# Substitutions in a nanobody against RsfS

The target is the bacterial ribosomal silencing factor RsfS: MEKNIDLKDLILKTLDSNKALDIISIDLKNKSSMADYMIIASGTSSRHIQALSEMVLEKLKTNGIKNSKIEGKESGDWKLVDGIDLIVHIFHPDKRKFYELEKIWSEIIPKEKVMI

The starting binder is a nanobody: QVQLVESGGALVQPGGSLRLSCAASGFTVFIYFMRWYRQAPGKEREWVAGIPPALDSTSYEDSVKGRFTISRDDARNTVYLQMNSLKPEDTAVYYCAKLDGYDGDGPSFYWGQGTQVTVSS

Modelled complex:
Amino acid sequence: MEKNIDLKDLILKTLDSNKALDIISIDLKNKSSMADYMIIASGTSSRHIQALSEMVLEKLKTNGIKNSKIEGKESGDWKLVDGIDLIVHIFHPDKRKFYELEKIWSEIIPKEKVMI
Amino acid sequence: QVQLVESGGALVQPGGSLRLSCAASGFTVFIYFMRWYRQAPGKEREWVAGIPPALDSTSYEDSVKGRFTISRDDARNTVYLQMNSLKPEDTAVYYCAKLDGYDGDGPSFYWGQGTQVTVSS
């Protein structure tokens, strides 16, 4: 019963409700057996990025993904939430600071609206 | 613990080929940005190639485009750099790098120990 919950949609709603920006969902099911979805989002500050990552982690754990974890430096502009079949990258795309990395992201990430 | 072990560096003649391997442990390469950098004697470490998490869209420094290919083997948790048409200018220590953090000073990487590539006649 609870196994049928769409974790991707739940995490997208969590990010949106907490003011994450530029939320993108990429379906990996026809590309890899390693995960089902990758979600990419932006936060507006290191504190916001940390808060978003903690909310995502809590949502995953309360929905049965108990081995999920947050990766990245404690105070930073990038967090990775490893939800096993659902991978979430939360990123501060500050072009003034990290032009090369942001350019790579902006050139390769499809821009689609979040579907709720 | 996170560990990156590069291998495959060798002495080769100009025009030759090498494949470098970066065996990773302590994390899953599939979900991280992975890159190759190189450092020639007396020069700063420079970016060579990158592969994003989950995707197949690879990127390259202009001087290696068409000659080098970065790839990822998810089953072996390993990143490769196939180097073709090698030139003396490619002589360097090659480093595998994993994005480890991102703060106000820029991205930080976890680095391997490096593998020496020498291209000479």
């Amino acid at each position: 019963m609870e196994k049928n919950i769409d974790l991707k949609d739940l995490i997208l709603k969590t990010l949106d409700s907490n003011k994450a920006l530029d939320i993108i969902s990429i379906d990996l099911k026809n590309k890899s057996s390693m995960a089902d979805y990758m979600i990419i989002a932006s936060g507006t500050s290191s504190r916001h990025i940390q808060a978003l990552s903690e909310m995502v982690l809590e949502k995953l754990k309360t929905n049965g993904i108990k081995n999920s974890k947050i990766e990245g430096k404690e105070s930073g502009d990038w967090k990775l939430v490893d939800g096993i079949d659902l991978i979430v990258h939360i990123f501060h795309p500050d072009k003034r600071k990290f032009y090369e990395l942001e350019k790579i992201w902006s050139e390769i990430i499809p821009k689609e609206k979040v579907m709720i | 613990q996170v560990q990156l072990v590069e291998s495959g560096g060798a002495l080769v003649q100009p025009g030759g080929s090498l494949r470098l391997s970066c065996a990773a442990s302590g994390f899953t390469v599939f979900i991280y940005f992975m890159r190759w950098y190189r450092q020639a004697p007396g020069k700063e470490r420079e970016w060579v190639a990158g592969i994003p998490p989950a995707l197949d869209s690879t990127s390259y420094e202009d001087s290696v485009k068409g000659r080098f290919t970065i790839s990822r083997d998810d089953a072996r948790n390993t990143v490769y750099l196939q180097m073709n048409s090698l030139k003396p200018e490619d002589t360097a220590v090659y480093y595998c790098a994993k994005l480890d953090g991102y703060d106000g000073d820029g991205p930080s990487f976890y680095w391997g120990q490096g593998t020496q590539v020498t291209v000479s006649s």

All structures and binding effects here are computed, not measured. Numbering runs sequentially along each chain, without an antibody scheme.

The site combines nonpolar strand residues of the target, including Met38, Trp78, Leu80 and Ile87, with a polar stretch from Glu71 to Asp77 and nearby helical residues. Of the nanobody's three binding loops, CDR1 and CDR2 cover much of the strand surface, while CDR3 reaches target Lys73, Asp77 and Trp78. The starting design is the current lead until a mutant surpasses it.

## Phe33 to Ser, Ser57 to Gly

Phe33 in CDR1 rests against target Leu101 and Trp105, and Ser57 in CDR2 against target Ile108. What happens when both shrink?

Predicted affinity decreases sharply, and the mutant cannot be placed reliably. Losing the ring plausibly uncovers a nonpolar patch, though glycine may also loosen CDR2.

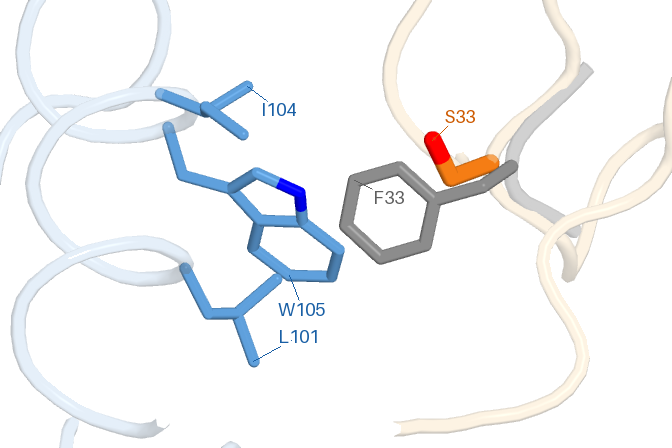
Phe33 to Ser, with the old side chain gray, the new one orange, and target Leu101, Ile104 and Trp105 blue. The close-ups each come from a single predicted structure, whose polar contacts are dashed; the text counts only contacts that most of the models share.

## Phe33 to Trp, Gly101 to Met

Phe33 meets target Leu101 and Trp105, while Gly101 in CDR3 grazes target Lys73 and Trp78. How do larger side chains fare?

The mutant is a far poorer predicted binder, with no dependable binding arrangement. Either replacement may be too bulky for its place.

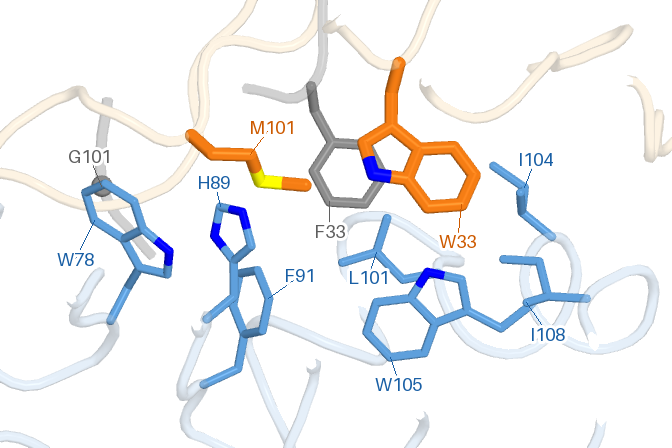
Phe33 to Trp and Gly101 to Met, with target Trp78, His89, Leu101 and Trp105.

## Phe30 to Leu, Phe33 to Glu

In CDR1, Phe30 contacts target Leu28, Ser32, Met34 and Ile87, and Phe33 contacts target Leu101 and Trp105. What follows from replacing both rings?

A large predicted loss follows, leaving the pose uncertain. Burying glutamate's charge among nonpolar groups is probably costly, but leucine's share is unknown.

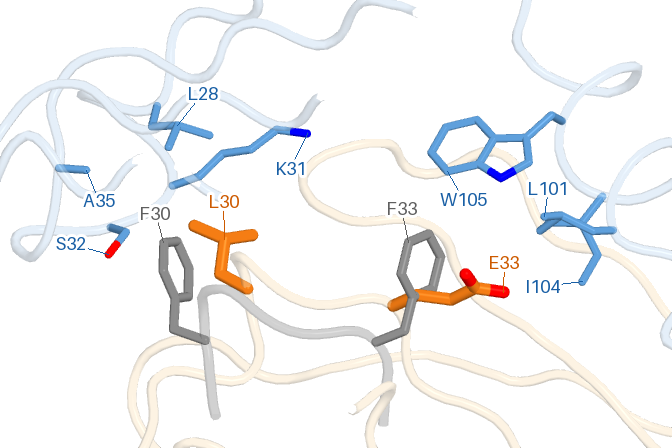
Phe30 to Leu and Phe33 to Glu, with target Leu28, Ser32, Leu101 and Trp105.

## Tyr102 to Leu, Gly104 to Ala

In CDR3, Tyr102 touches target Asp77, Trp78, Phe98 and Leu101, sharing a backbone hydrogen bond with Asp77. Gly104 skims target Asp77 and Lys97. What do these substitutions do?

Predicted binding is improved, and this mutant becomes the current lead. Leu102 keeps the backbone bond and the Asp77 and Trp78 contacts, and now meets target Phe91, Lys95 and Tyr99. Ala104 makes little contact. Elsewhere, binder Phe30 loses target Ile87, and binder Phe33 loses target Trp105. Branched leucine may fit this aromatic surface better, although alanine could contribute by stiffening the loop.

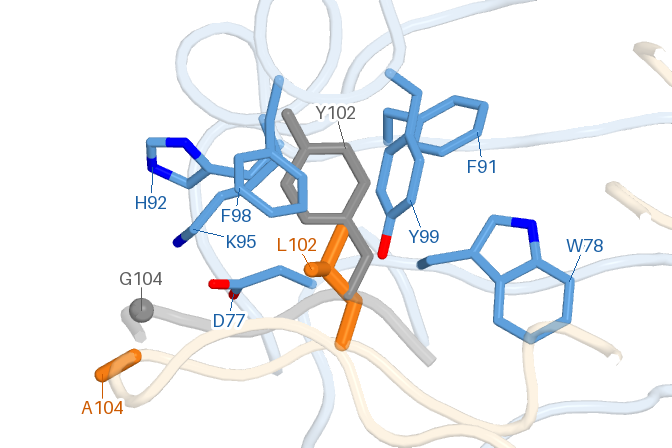
Tyr102 to Leu and Gly104 to Ala, with target Asp77, Trp78, Phe91, Lys95 and Tyr99.

## Leu102 to Asp, Pro107 to Met

Leu102 lies among target Asp77, Trp78, Phe91, Lys95 and Tyr99, and Pro107 in CDR3 touches target Phe98. How do an acid and a flexible chain compare?

Predicted affinity decreases. Asp102 gains a salt bridge to target Lys95 and a hydrogen bond to target Tyr99, which Met107 also reaches. However, Asp102 gives up Trp78 and Phe91, suggesting that polar bonds do not repay the lost nonpolar contact. Removing proline's rigidity may also matter.

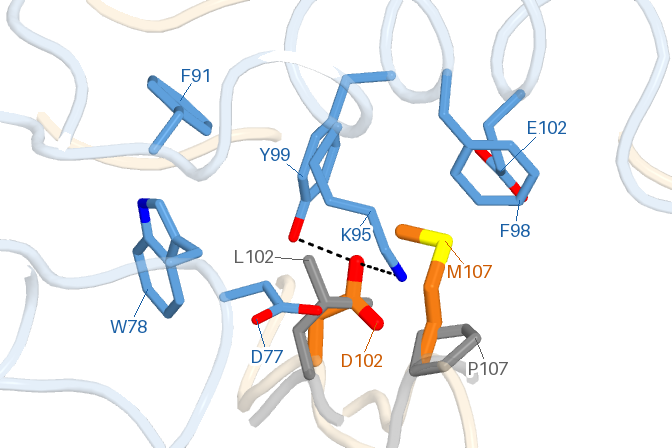
Leu102 to Asp and Pro107 to Met, with target Trp78, Phe91, Lys95, Phe98 and Tyr99.

## Ile31 to Trp, Ser108 to Glu

Ile31 in CDR1 nestles against target Leu80, Asp82 and Ile87, its backbone hydrogen-bonded to target His89. Ser108 in CDR3 brushes target Lys73. What do added bulk and charge bring?

They bring a large predicted loss. Trp31 retains His89 and Ile87 but trades Leu80 and Asp82 for target Met34 and Ala35, perhaps because it cannot fit isoleucine's niche. Glu108 forms no salt bridge with Lys73.

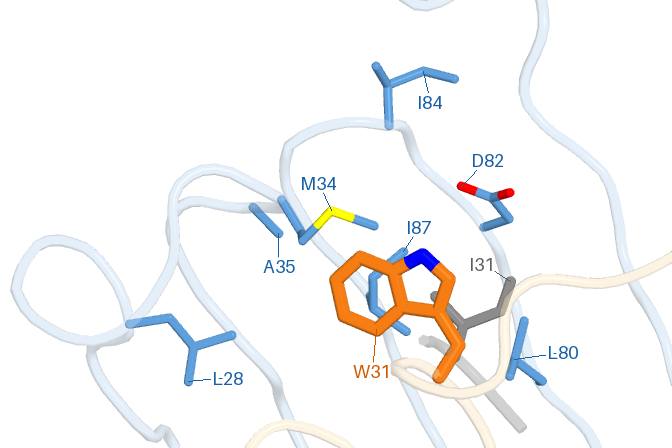
Ile31 to Trp, with target Met34, Ala35, Leu80, Asp82 and Ile87.

## Pro53 to Asn, Leu99 to Ile

Pro53 in CDR2 sits against target Met38 and His89, and Leu99 in CDR3 against target Trp78 and Tyr99. How does this mutant do?

Predicted binding is greatly reduced, and no trustworthy pose emerges. Asparagine replaces a rigid nonpolar ring, a plausible cause, but isoleucine's different branching cannot be excluded.

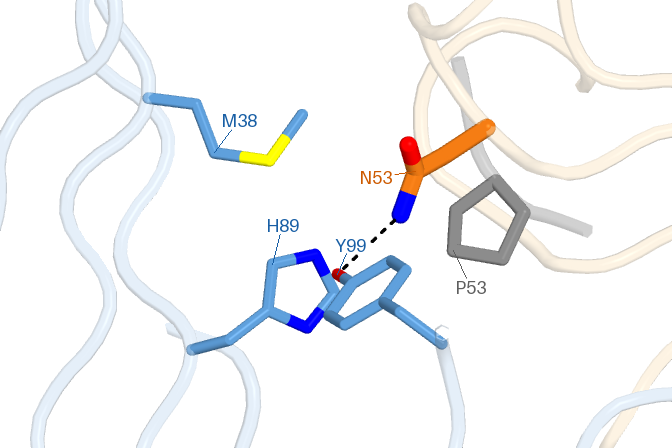
Pro53 to Asn, with target Met38, His89 and Tyr99.

## Leu99 to Tyr, Asp100 to Asn

Leu99 contacts target Trp78 and Tyr99, while its neighbour Asp100 only skirts target Gly72, Lys73 and Trp78. What comes of adding a ring and removing a charge?

The pair is expected to hurt badly. The new tyrosine still touches Trp78, but binder Leu102 loses its packing against target Asp77, Trp78 and Phe91. The substitutions seem to disturb the seating of CDR3.

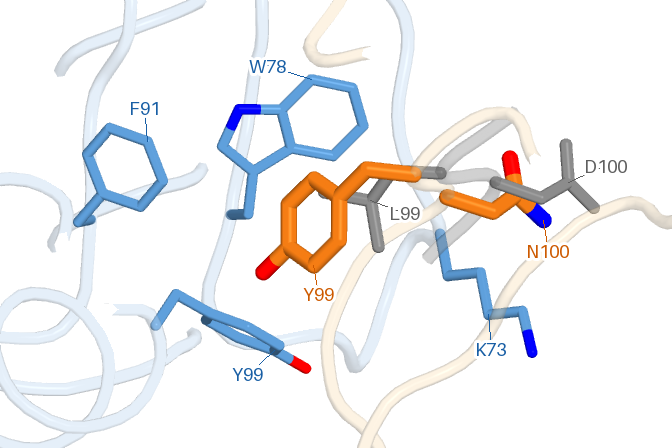
Leu99 to Tyr and Asp100 to Asn, with target Lys73, Trp78, Phe91 and Tyr99.

## Tyr32 to His, Asp103 to Tyr

Tyr32 in CDR1 leans on target Glu71, Trp78 and Leu80. Asp103 in CDR3 has marginal contact with target Asp77 and Lys95. Which way does the prediction go?

Predicted affinity increases, and both substitutions join the current lead. His32 leaves Trp78 but hydrogen-bonds to Glu71, which also gains a salt bridge from binder Lys98. Tyr103 meets target Ser75, while binder Leu55 loses target Ile26. The gain may reflect the bonds around Glu71, the new tyrosine contact, or removal of an acid near Asp77.

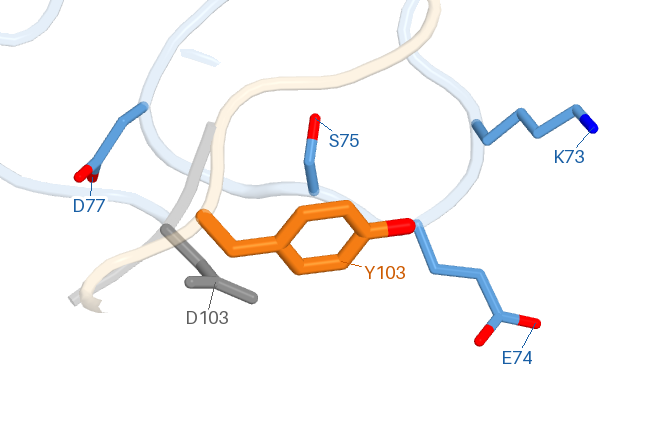
Asp103 to Tyr, with target Lys73, Glu74, Ser75 and Asp77.

## Pro53 to Val, Gly101 to Arg

Pro53 touches target Met38 and His89, and Gly101 lies at the fringe of target Gly72, Ser75 and Trp78. What is the effect of valine and arginine?

The result is a much poorer predicted binder whose placement is unresolved. No contacts explain it, though proline and glycine may each support a loop shape that the replacements disfavor.

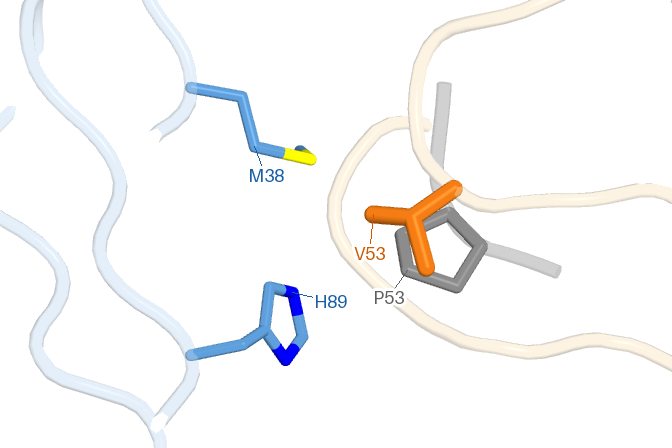
Pro53 to Val, with target Met38 and His89.

## Thr28 to Met, His32 to Phe

In CDR1, Thr28 scarcely reaches target Met34, while His32 touches target Leu80 and hydrogen-bonds to target Glu71. What if both become nonpolar?

Predicted binding is essentially unchanged, so the current lead stays. Met28 engages Met34, Phe32 adds target Trp78, and binder Ser57 gains target Ile104. Glu71 loses both the hydrogen bond and its salt bridge with binder Lys98. The added packing may offset the lost polar bonds.

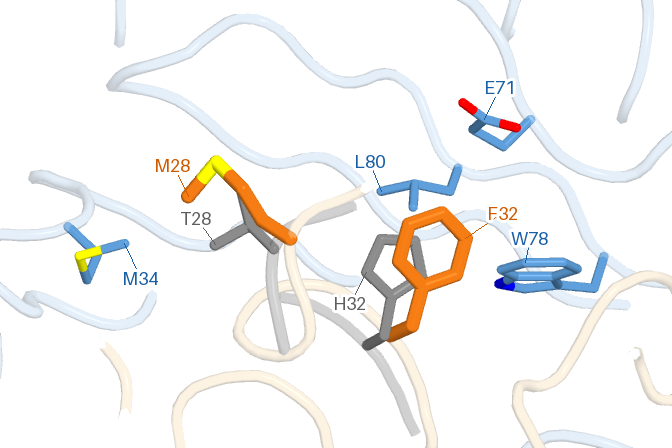
His32 to Phe and Thr28 to Met, with target Met34, Glu71, Trp78 and Leu80.

## Phe33 to Glu, Leu102 to Tyr

Phe33 now contacts target His89, Phe91 and Leu101. Leu102 contacts target Asp77, Trp78, Phe91, Lys95 and Tyr99. How does glutamate fare alongside the original tyrosine?

Predicted affinity decreases steeply, and the nanobody shifts. Glu33 hydrogen-bonds to target Trp105, and binder Arg35 and Trp47 reach target Ile104, but CDR3 loses contacts with target Lys73 and Ser75. The charge may be incompatible with phenylalanine's site, though Tyr102 could share responsibility.

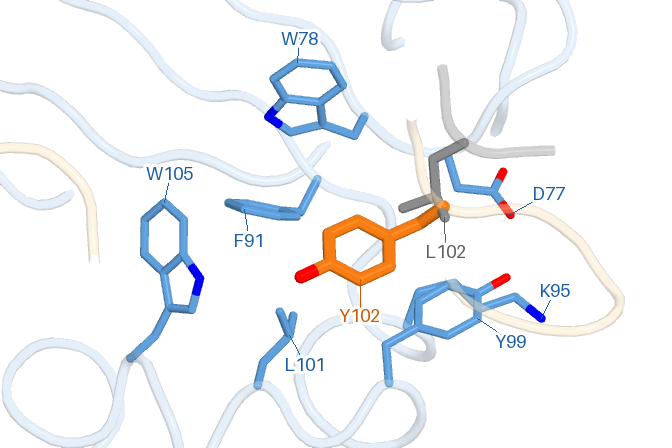
Leu102 to Tyr, with target Asp77, Trp78, Phe91, Tyr99 and Leu101.

## Leu99 to Pro, Gly101 to Glu

Leu99 rests on target Trp78, and Gly101 lightly touches target Gly72, Ser75 and Trp78. How does binding respond?

There is a large predicted loss and a shifted pose. Glu101 hydrogen-bonds to the backbone of target Lys73 and Gly76, yet Pro99 nearly leaves Trp78, and binder Leu102 and Tyr103 lose target Ser75. Both substitutions restrict the backbone and may reshape CDR3.

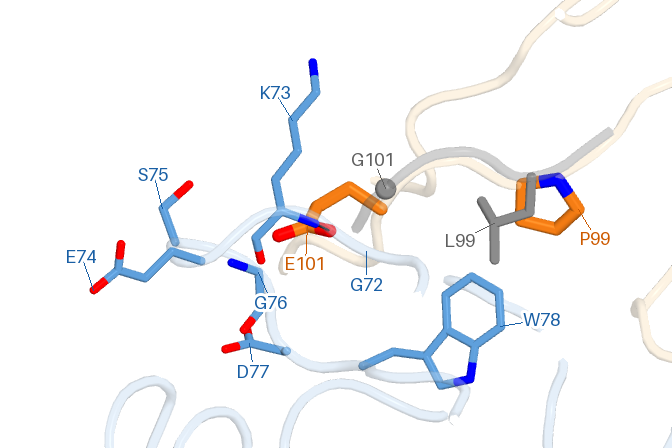
Gly101 to Glu and Leu99 to Pro, with target Lys73, Ser75, Gly76 and Trp78.

## Arg35 to Phe, Leu99 to Val

Arg35 in CDR1 grazes target Tyr99, and Leu99 contacts target Trp78. Are these substitutions expected to help or hurt?

They are expected to hurt. Phe35 finds no stable target partner and Val99 still touches Trp78, so the contacts offer little explanation.

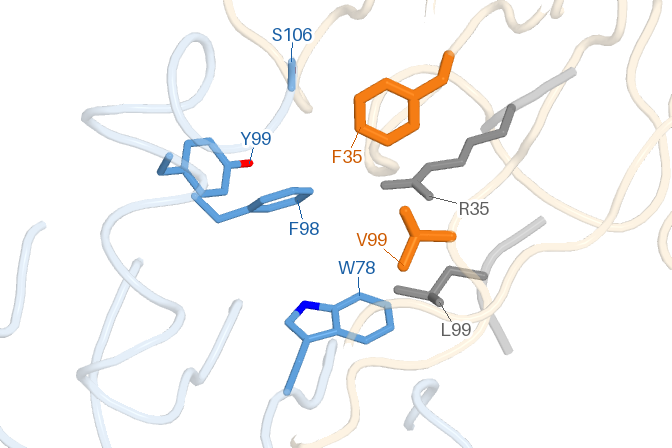
Arg35 to Phe and Leu99 to Val, with target Trp78, Phe98 and Tyr99.

## His32 to Tyr, Leu102 to Tyr

His32 hydrogen-bonds to target Glu71, and Leu102's partners include target Trp78, Phe91 and Tyr99. What does restoring both starting tyrosines do?

Predicted binding is reduced. Tyr32 regains Trp78, but Glu71 loses its bonds to binder positions 32 and 98. Tyr102 adds a backbone hydrogen bond with target Gly76 while losing Phe91. Because binder Tyr103 and Ala104 remain, His32, Leu102 or both appear to matter in their own right.

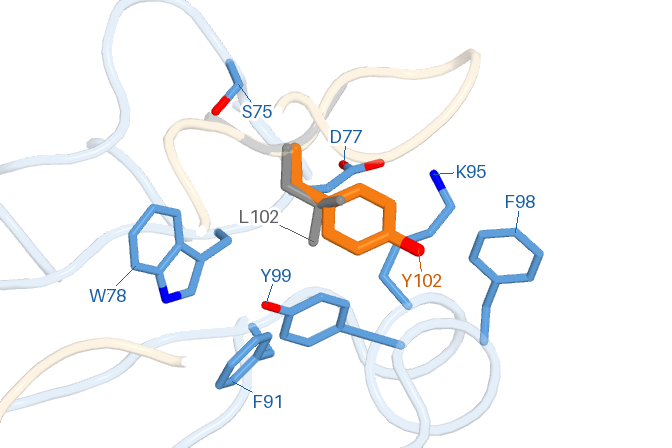
Leu102 to Tyr, with target Ser75, Asp77, Trp78, Phe91 and Tyr99.

## Ile31 to Gln, Leu102 to His

Ile31 meets target Leu80, Asp82 and Ile87, while Leu102 lies against target Trp78, Phe91 and Tyr99, among others. How do polar replacements compare?

This mutant is a far poorer predicted binder and has no reliable pose. Polar groups must shed water to enter these largely nonpolar sites, a likely cost at either position.

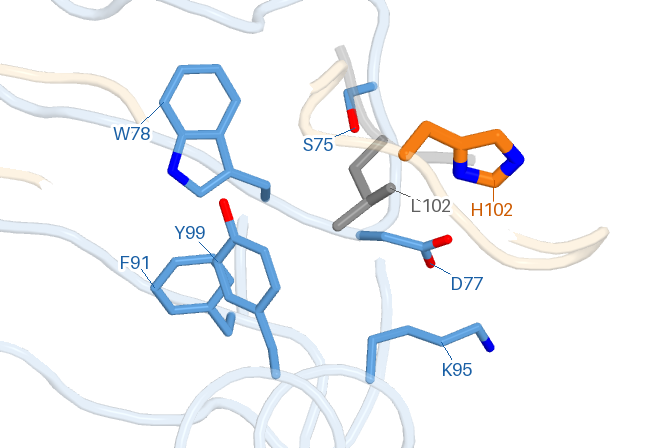
Leu102 to His, with target Asp77, Trp78, Phe91 and Tyr99.

## Ile31 to Asn, Pro53 to Gln

Ile31 covers target Leu80, Asp82 and Ile87, and Pro53 covers target Met38 and His89. What happens with an amide at each?

Predicted affinity decreases greatly, and the binding geometry is uncertain. Either amide is probably a poor match for the nonpolar strand surface.

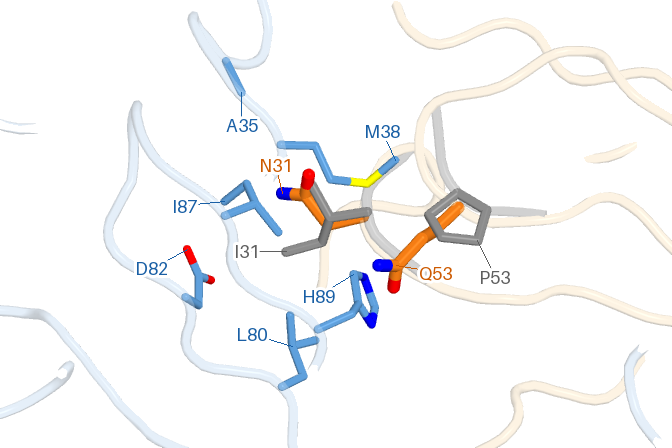
Pro53 to Gln and Ile31 to Asn, laid onto the current lead's pose, with target Met38, Leu80, Ile87 and His89.

## Phe33 to Pro, Gly101 to Ser

Phe33 touches target His89, Phe91 and Leu101, while Gly101 skims target Gly72, Ser75 and Trp78. What do two compact replacements yield?

They yield a predicted loss, with a shift in pose. Pro33 hardly reaches His89, and Ser101 meets target Lys73. Binder His32 and Leu55 gain contacts, but binder Asp100 loses its packing against Lys73, and binder Leu102 and Tyr103 lose Ser75. The missing aromatic ring, a reshaped CDR3 or both may be responsible.

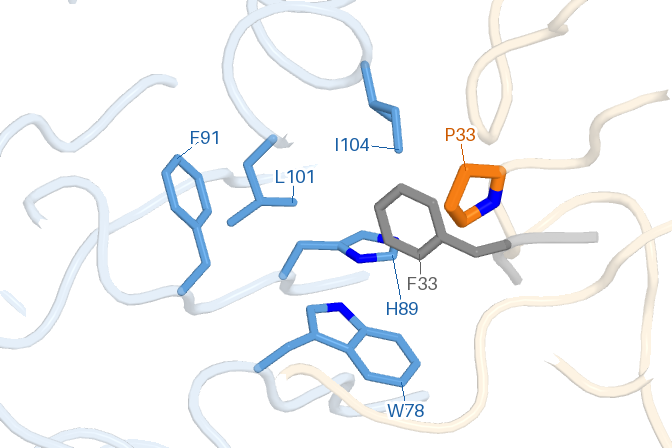
Phe33 to Pro, with target His89, Phe91 and Leu101.

## The resulting design

The best design overall carries Tyr32 to His, Tyr102 to Leu, Asp103 to Tyr and Gly104 to Ala. It is a far better predicted binder than the start, with a confidently modelled interface.

Its sequence is: QVQLVESGGALVQPGGSLRLSCAASGFTVFIHFMRWYRQAPGKEREWVAGIPPALDSTSYEDSVKGRFTISRDDARNTVYLQMNSLKPEDTAVYYCAKLDGLYADGPSFYWGQGTQVTVSS

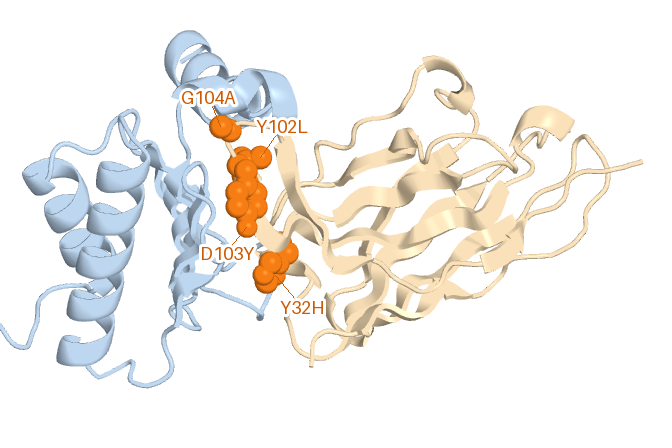
The whole final complex, with the target pale blue, the binder pale orange and the substituted side chains as orange spheres.

## What RsfS wants from a binder

Every mutant changes two residues, so preferences at single positions are inferences. Over the target's strands, the predictions favor closely fitting nonpolar side chains: Ile31 against target Leu80 and Ile87, Phe33 against target His89, Phe91 and Leu101, and Pro53 against target Met38. At binder position 32 they favor histidine bonded to target Glu71, although phenylalanine paired with Met28 does about as well.

In CDR3, they favor Leu99 on target Trp78, glycine at 101, and Leu102 among target Trp78, Phe91 and Tyr99, its backbone bonded to target Ser75 and Asp77. Alongside these, binder Tyr103 touches Ser75, and binder Lys98 and Asp100 form salt bridges with target Glu71 and Lys73, respectively.

The predictions argue against polar or charged side chains at binder positions 31, 33, 53 and 102, tryptophan at 31 or 33, and replacing Leu99 or Gly101. A new hydrogen bond or salt bridge is not expected to help when it comes at the expense of this central nonpolar fit.